A binder for this site had to cover exposed hydrophobic side chains while accommodating the acidic and basic groups around them, a problem of both shape and charge. The target was a response regulator receiver domain-containing protein from Candidatus Kryptonia, and the binder was a nanobody (VHH). All structures and binding effects described here were computed, and none was measured.

Target sequence: MAKKILIVDDDITVQRLLEFVLRRFDVDVLIADNGDDAIDIIKKEKPDLIFLDVMMPGRNGIEVCREIRKEPELKGSYIVMLTAKGEEAEVKDMFDSGADEYVPKPFSPSEIAEIVKKVIYKER

Starting nanobody: QLQLVESGGGLVQAGGSLRLSCTASGSTDNAGWFRQGPGKEREFVAVILKLSGRTYYVDSVKGRFTISRDNAKNTLYLQMNSLKSEDTAVYYCAAISHGGLFMKYWGKGTRVTVSS

Structure prediction before any mutation:
């Protein structure tokens, strides 16, 4: 069974960049452009890795992460927060919510590929 | 139940240095330092991520404080240089463990007092 990766970001440019990086791997890619749809997809598909934008209108990435971490069946997802650089309140909230990795925007394709290798293929 | 024990706090003159240690009873995932000053809420100081090793700091300590860890000793460090009176606080170690349940743990704190 192919591993599942969810992209949650309302920015089409970020979605396309991540899709481009991910297509070199043998994975199923899912996309949500808001937090509420993301939660529905996570409950249904239980993705192995989630790239989760922090700043989204409505239910933001911090709130999505907190909700996922409360559910026993959903705790297995590896969560990478896509974050604006340097905001101390943001970093505190990401730690409190239980995110596994924080990646500042803009990010490089090679950085994303390394995360996929470590998380999906357990390299290192 | 993961336990975190801080040490290394004390009285230090402004401009001085101090190193805090936090020993964990087992392995941790992401870990960090928080502090609570007199009459203030607990605030974020620094975090170190398990997978990437990335570190993040509150702006007021950037360039002065360094978080690090020694996985062989299950120990987290905070090297504090160029200390200022506003750094006076109780410093808390915090860590996350994924051992089947997502859990966040706190130490009891260690007091740092910076005198002028």
């Amino acid at each position: 069974m192919a591993k599942k990766i969810l992209i949650v970001d309302d920015d089409i440019t970020v979605q396309r960049l991540l899709e481009f990086v991910l297509r070199r791997f043998d994975v199923d890619v899912l996309i949500a452009d808001n937090g509420d749809d993301a939660i529905d997809i996570i409950k249904k598909e239980k993705p192995d890795l989630i790239f989760l934008d922090v700043m989204m209108p409505g239910r933001n990435g911090i709130e999505v992460c907190r909700e996922i971490r409360k559910e026993p069946e959903l705790k297995g997802s590896y969560i990478v927060m896509l974050t604006a650089k340097g905001e101390e309140a943001e970093v505190k909230d990401m730690f409190d919510s239980g995110a596994d990795e924080y990646v500042p925007k803009p990010f490089s394709p090679s950085e994303i590929a390394e995360i996929v290798k470590k998380v999906i293929y357990k390299e290192r | 139940q993961l336990q975190l024990v801080e040490s290394g706090g004390g009285l230090v003159q402004a401009g001085g240095s101090l190193r805090l240690s936090c020993t964990a009873s087992g392995s941790t995932d992401n870990a960090g330092w928080f502090r609570q000053g007199p009459g203030k809420e607990r605030e974020f100081v620094a975090v170190i991520l398990k997978l990437s090793g990335r570190t993040y700091y509150v702006d007021s300590v950037k360039g002065r404080f360094t978080i690090s860890r020694d996985n062989a000793k299950n120990t987290l460090y905070l090297q504090m240089n160029s200390l200022k009176s506003e750094d006076t606080a109780v410093y808390y170690c915090a860590a996350i463990s994924h051992g089947g349940l997502f859990m966040k743990y706190w130490g009891k704190g260690t007091r740092v007092t910076v005198s002028s």

Residues are numbered sequentially along each chain, without an antibody numbering scheme. Each mutant carried one new substitution and was compared with the incumbent, the best design up to that point.

R54G removed the side chain of binder Arg54, which formed salt bridges with target Glu101 and Glu111. The mutant was predicted to bind much more weakly than the starting design. It could not be placed reliably on the target, plausibly because those charge pairs had helped to anchor it.

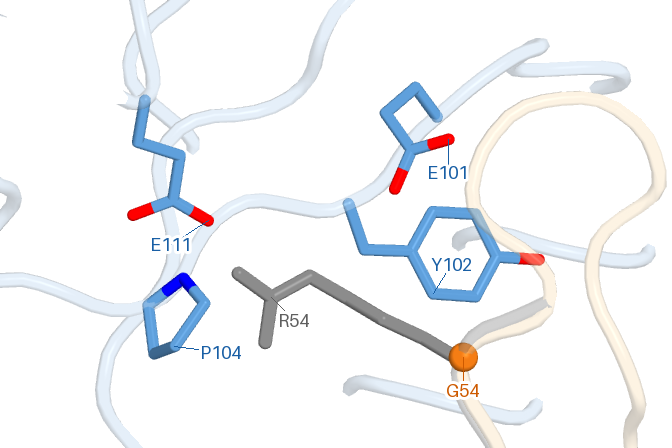
R54G overlaid on the incumbent's pose, with the old side chain in gray, the new residue in orange and target Glu101, Tyr102, Pro104 and Glu111 in blue. Throughout, dashed lines are the polar contacts of just the one model drawn; the discussion ignores those that don't recur across predictions.

Binder Leu49 rested against target strand residues Glu101 and Tyr102, and L49K replaced it with lysine. This scored far below the incumbent. No dependable binding mode emerged; despite the nearby glutamate, partly burying an amine probably cost more than it returned.

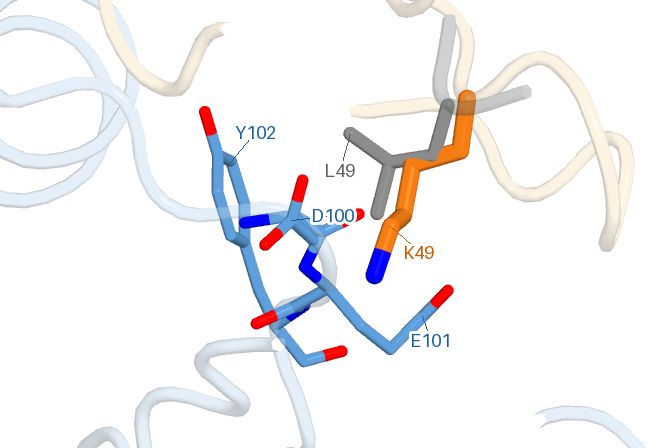
L49K overlaid on the incumbent's pose, beside target Asp100, Glu101 and Tyr102.

N30Y enlarged binder Asn30, which touched target Phe95 and hydrogen-bonded to the backbone of target Ala99 and Asp100. The substitution was expected to hurt badly. The complex became uncertain, and a likely reason was that tyrosine could not reproduce the short reach of asparagine's amide.

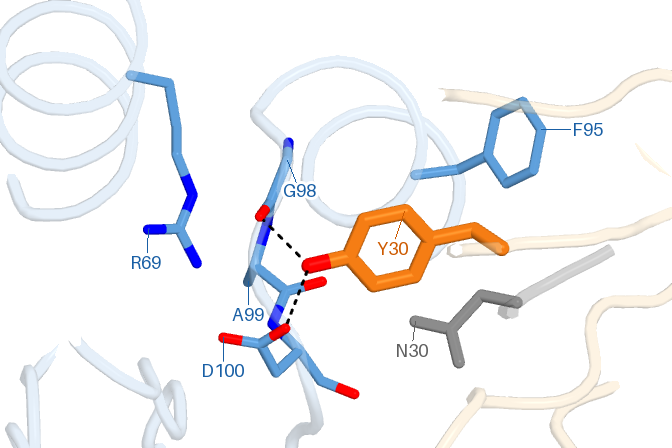
N30Y with target Arg69, Phe95, Gly98, Ala99 and Asp100.

In F102N, a small amide replaced binder Phe102, whose ring lay against target Arg69, Lys75 and Gly98. Binding was predicted to be severely impaired. With no trustworthy pose to inspect, the inference was that this patch suited a broad nonpolar ring, which can lie along the carbon chains of arginine and lysine.

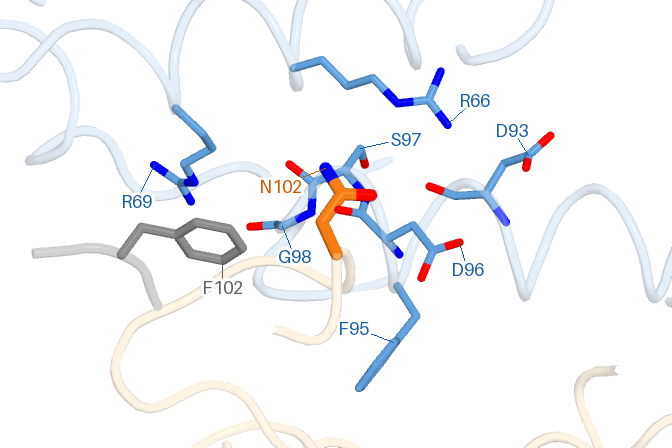
F102N overlaid on the incumbent's pose, with target residues including Arg69, Phe95 and Gly98.

R54L put a hydrophobic side chain where binder Arg54 paired with target Glu101 and Glu111. It scored far below the incumbent, and its position on the target was unresolved. Nonpolar bulk apparently could not stand in for the salt bridges.

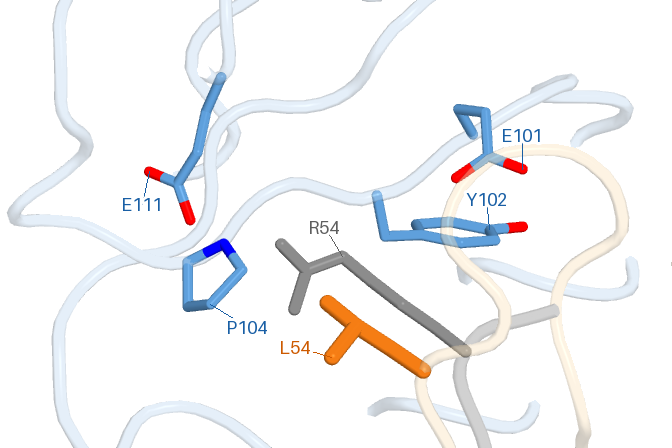
R54L with target Glu101, Tyr102, Pro104 and Glu111.

R54H offered the same two target glutamates a histidine in place of the binder's arginine. This was predicted to be very harmful, again without a reliable pose. Histidine is shorter and mostly uncharged at neutral pH, so the results at this position together suggested a need for both reach and positive charge.

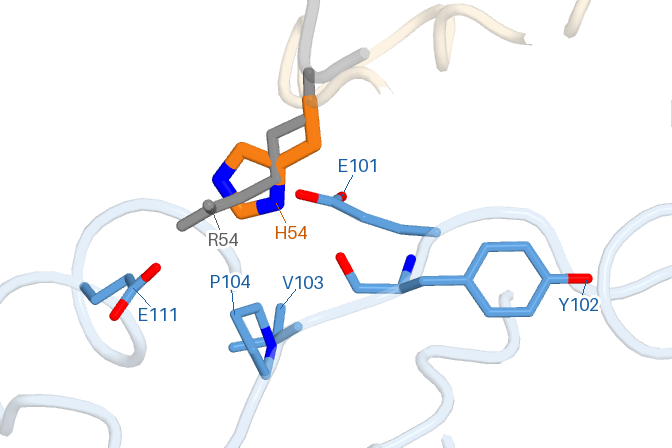
R54H with target Glu101, Tyr102, Val103, Pro104 and Glu111.

G99D added a carboxylate at binder Gly99, which had no persistent contact with the target. The mutant was predicted to bind much more tightly and became the incumbent. The new aspartate made no lasting contact either. Elsewhere, binder Val47 gained packing against target Val91, and binder Ser52 lost its backbone hydrogen bond to target Glu101. These small changes did not explain the gain, although replacing glycine might have restrained the loop.

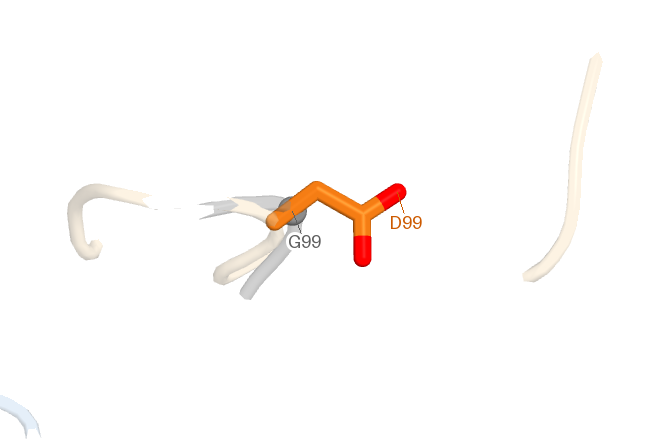
G99D, with no target residue close enough to be drawn.

On the G99D background, L51R changed binder Leu51, which sat against target Tyr78 and Lys118. The result scored far below the incumbent. The binder shifted, and its Arg51 formed a salt bridge with target Asp100 and a hydrogen bond to the backbone of target Lys75, while pressing against the like-charged target Arg69. Despite some new contacts elsewhere, binder Asn30 lost its hydrogen bonds to the target backbone, and binder Leu49 left target Glu101. Repulsion and displacement probably outweighed the new bonds.

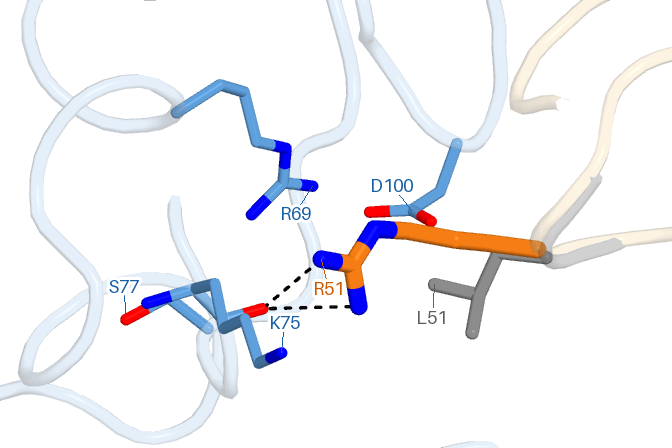
L51R with target Arg69, Lys75, Ser77 and Asp100, the old binder overlaid on the new pose.

Binder Leu101 touched target Pro72 before L101K made it a lysine. The substitution was expected to hurt and was not kept. Lysine only grazed target Lys75 and Gly76. Binder Ser52 and Lys104 gained hydrogen bonds, but binder Val47 and Asp59 lost contact with target Val91 and Glu88, respectively. A positive charge near target Lys75 may have been the problem.

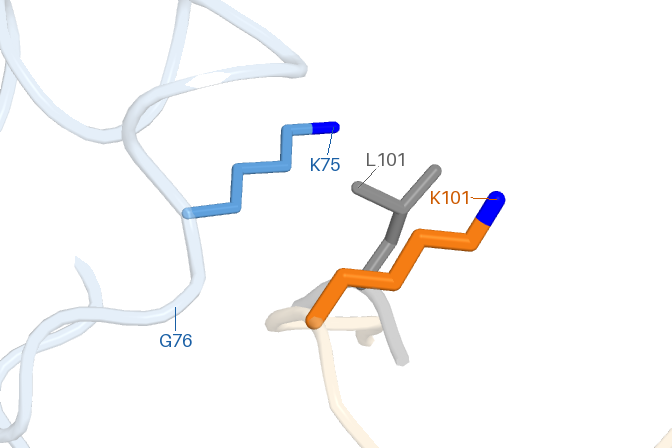
L101K with target Lys75 and Gly76, the old binder overlaid on the new pose.

L51I exchanged binder Leu51, against target Tyr78 and Lys118, for its isomer. This mutant was predicted to bind more weakly. Isoleucine kept the same partners, so the contacts gave no explanation; branching nearer the backbone may have fitted less comfortably.

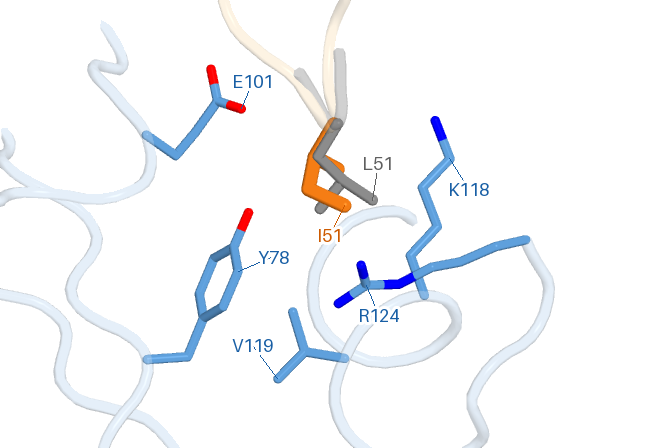
L51I with target Tyr78, Glu101, Lys118, Val119 and Arg124.

Y56R replaced binder Tyr56, which lay against target Val91 and Tyr102 and hydrogen-bonded to the latter's backbone. It was predicted to impair binding greatly. Arginine still touched both residues but lacked the hydrogen bond, while the backbone of binder Gly100 gained one to target Lys75. The site seemed to favor tyrosine's combination of a flat ring and a well-placed hydroxyl.

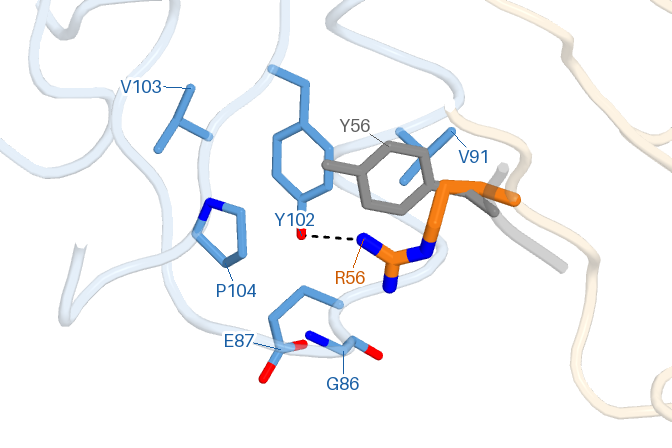
Y56R with target residues including Glu87, Val91, Tyr102 and Pro104.

G100D introduced aspartate at binder Gly100, which only brushed target Lys75. Predicted to be helpful, it joined G99D in the incumbent. The aspartate had no stable target partner, but binder His98 gained a hydrogen bond to target Asp100, and binder Phe34 and Phe102 gained packing against target Lys92 and Lys75, respectively. The benefit was probably indirect, perhaps through the shape of the loop.

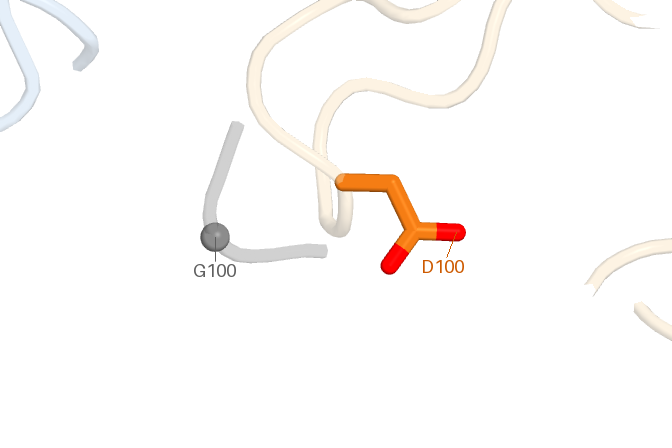
G100D with the old binder overlaid on the new pose and no target residue near enough to be drawn.

H98D placed an acid at binder His98, the hydrogen-bond partner of target Asp100. The mutant scored far below the incumbent. It yielded no convincing complex, consistent with repulsion between facing carboxylates.

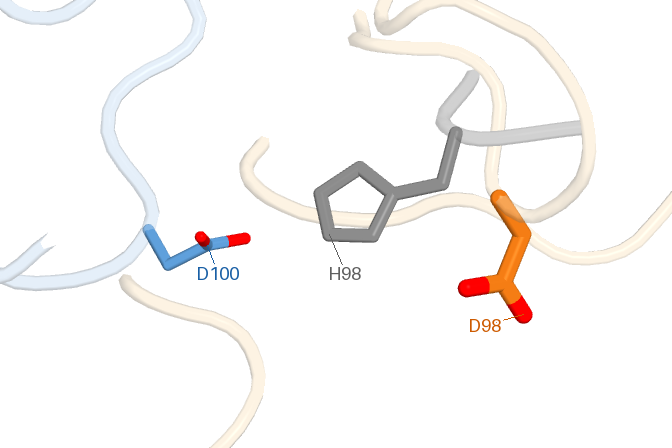
H98D overlaid on the incumbent's pose, beside target Asp100.

H98R replaced that same binder histidine, bonded to target Asp100, with arginine. This was predicted to improve binding and was carried forward with G99D and G100D. Binder Arg98 formed a salt bridge with target Asp100, hydrogen-bonded to the backbone of target Lys75 and leaned on target Tyr78. These gains apparently outweighed its closeness to target Arg69 and the loss of packing between binder Asp59 and target Glu88. The contrast with H98D pointed to charge complementarity.

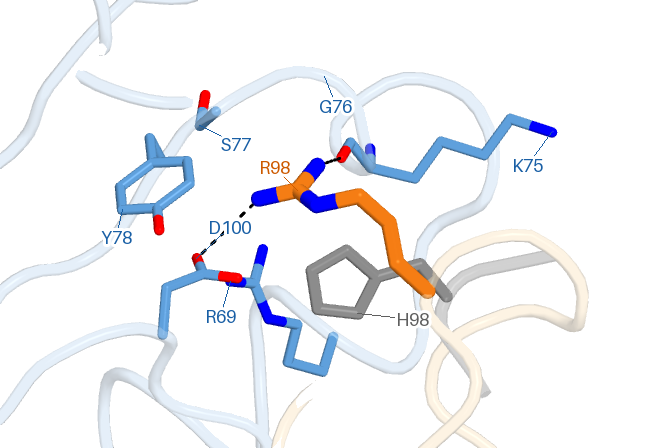
H98R with target Arg69, Lys75, Gly76, Ser77, Tyr78 and Asp100.

L101G stripped the side chain from binder Leu101, by then in contact with target Pro72 and Lys75. It was predicted to be harmless but offered no clear gain, so the incumbent stayed. Glycine made only glancing contact with target Lys75. Leucine's packing therefore seemed dispensable, suggesting that L101K had suffered from what lysine introduced, although the two backgrounds differed.

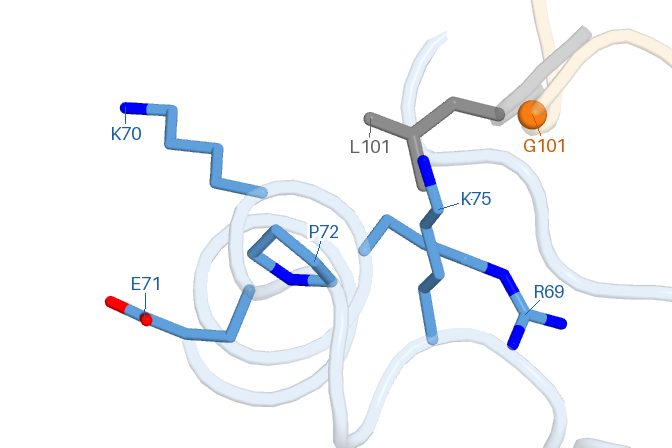
L101G with target Arg69, Lys70, Glu71, Pro72 and Lys75.

G32K added a long, charged side chain at binder Gly32, which lightly touched target Phe95. The mutant was predicted to bind far more weakly. No reliable pose was found, and the lysine had probably crowded the space that target Phe95 occupied.

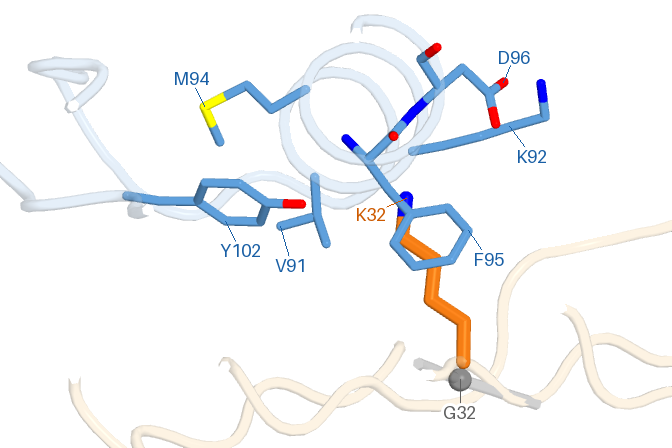
G32K overlaid on the incumbent's pose, with target residues including Val91, Met94, Phe95 and Asp96.

The best design overall combined G99D, G100D and H98R. It scored far above the starting nanobody, and its interface was modelled with confidence.

Final nanobody: QLQLVESGGGLVQAGGSLRLSCTASGSTDNAGWFRQGPGKEREFVAVILKLSGRTYYVDSVKGRFTISRDNAKNTLYLQMNSLKSEDTAVYYCAAISRDDLFMKYWGKGTRVTVSS

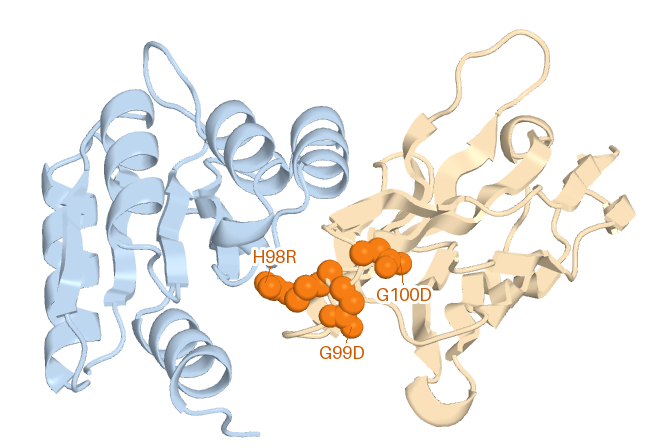
The final complex, with the target in pale blue, the binder in pale orange and the side chains from H98R, G99D and G100D as orange spheres.

The predictions favored a binder that surrounded target Phe95 with its own Asn30, Phe34, Val47, Ala94, Ile96 and Lys104, leaving room at binder Gly32. Along the target stretch from Ala99 to Tyr102, they favored a short amide at binder position 30, leucine at 49 and tyrosine at 56, combining packing with hydrogen bonds to the target backbone. Arginines suited binder positions 54 and 98, paired in the final model with target Glu111 and Asp100, respectively. Leucine was preferred at binder position 51, even over isoleucine, and phenylalanine at 102. Aspartate was favored over glycine at binder positions 99 and 100 without steady target contact, while position 101 could do without a side chain.

The binder changes that the predictions disfavored were positive side chains at 32, 49, 51, 56 or 101, an acid at 98, a bulky ring at 30, a small polar residue at 102 and loss of the arginine at 54.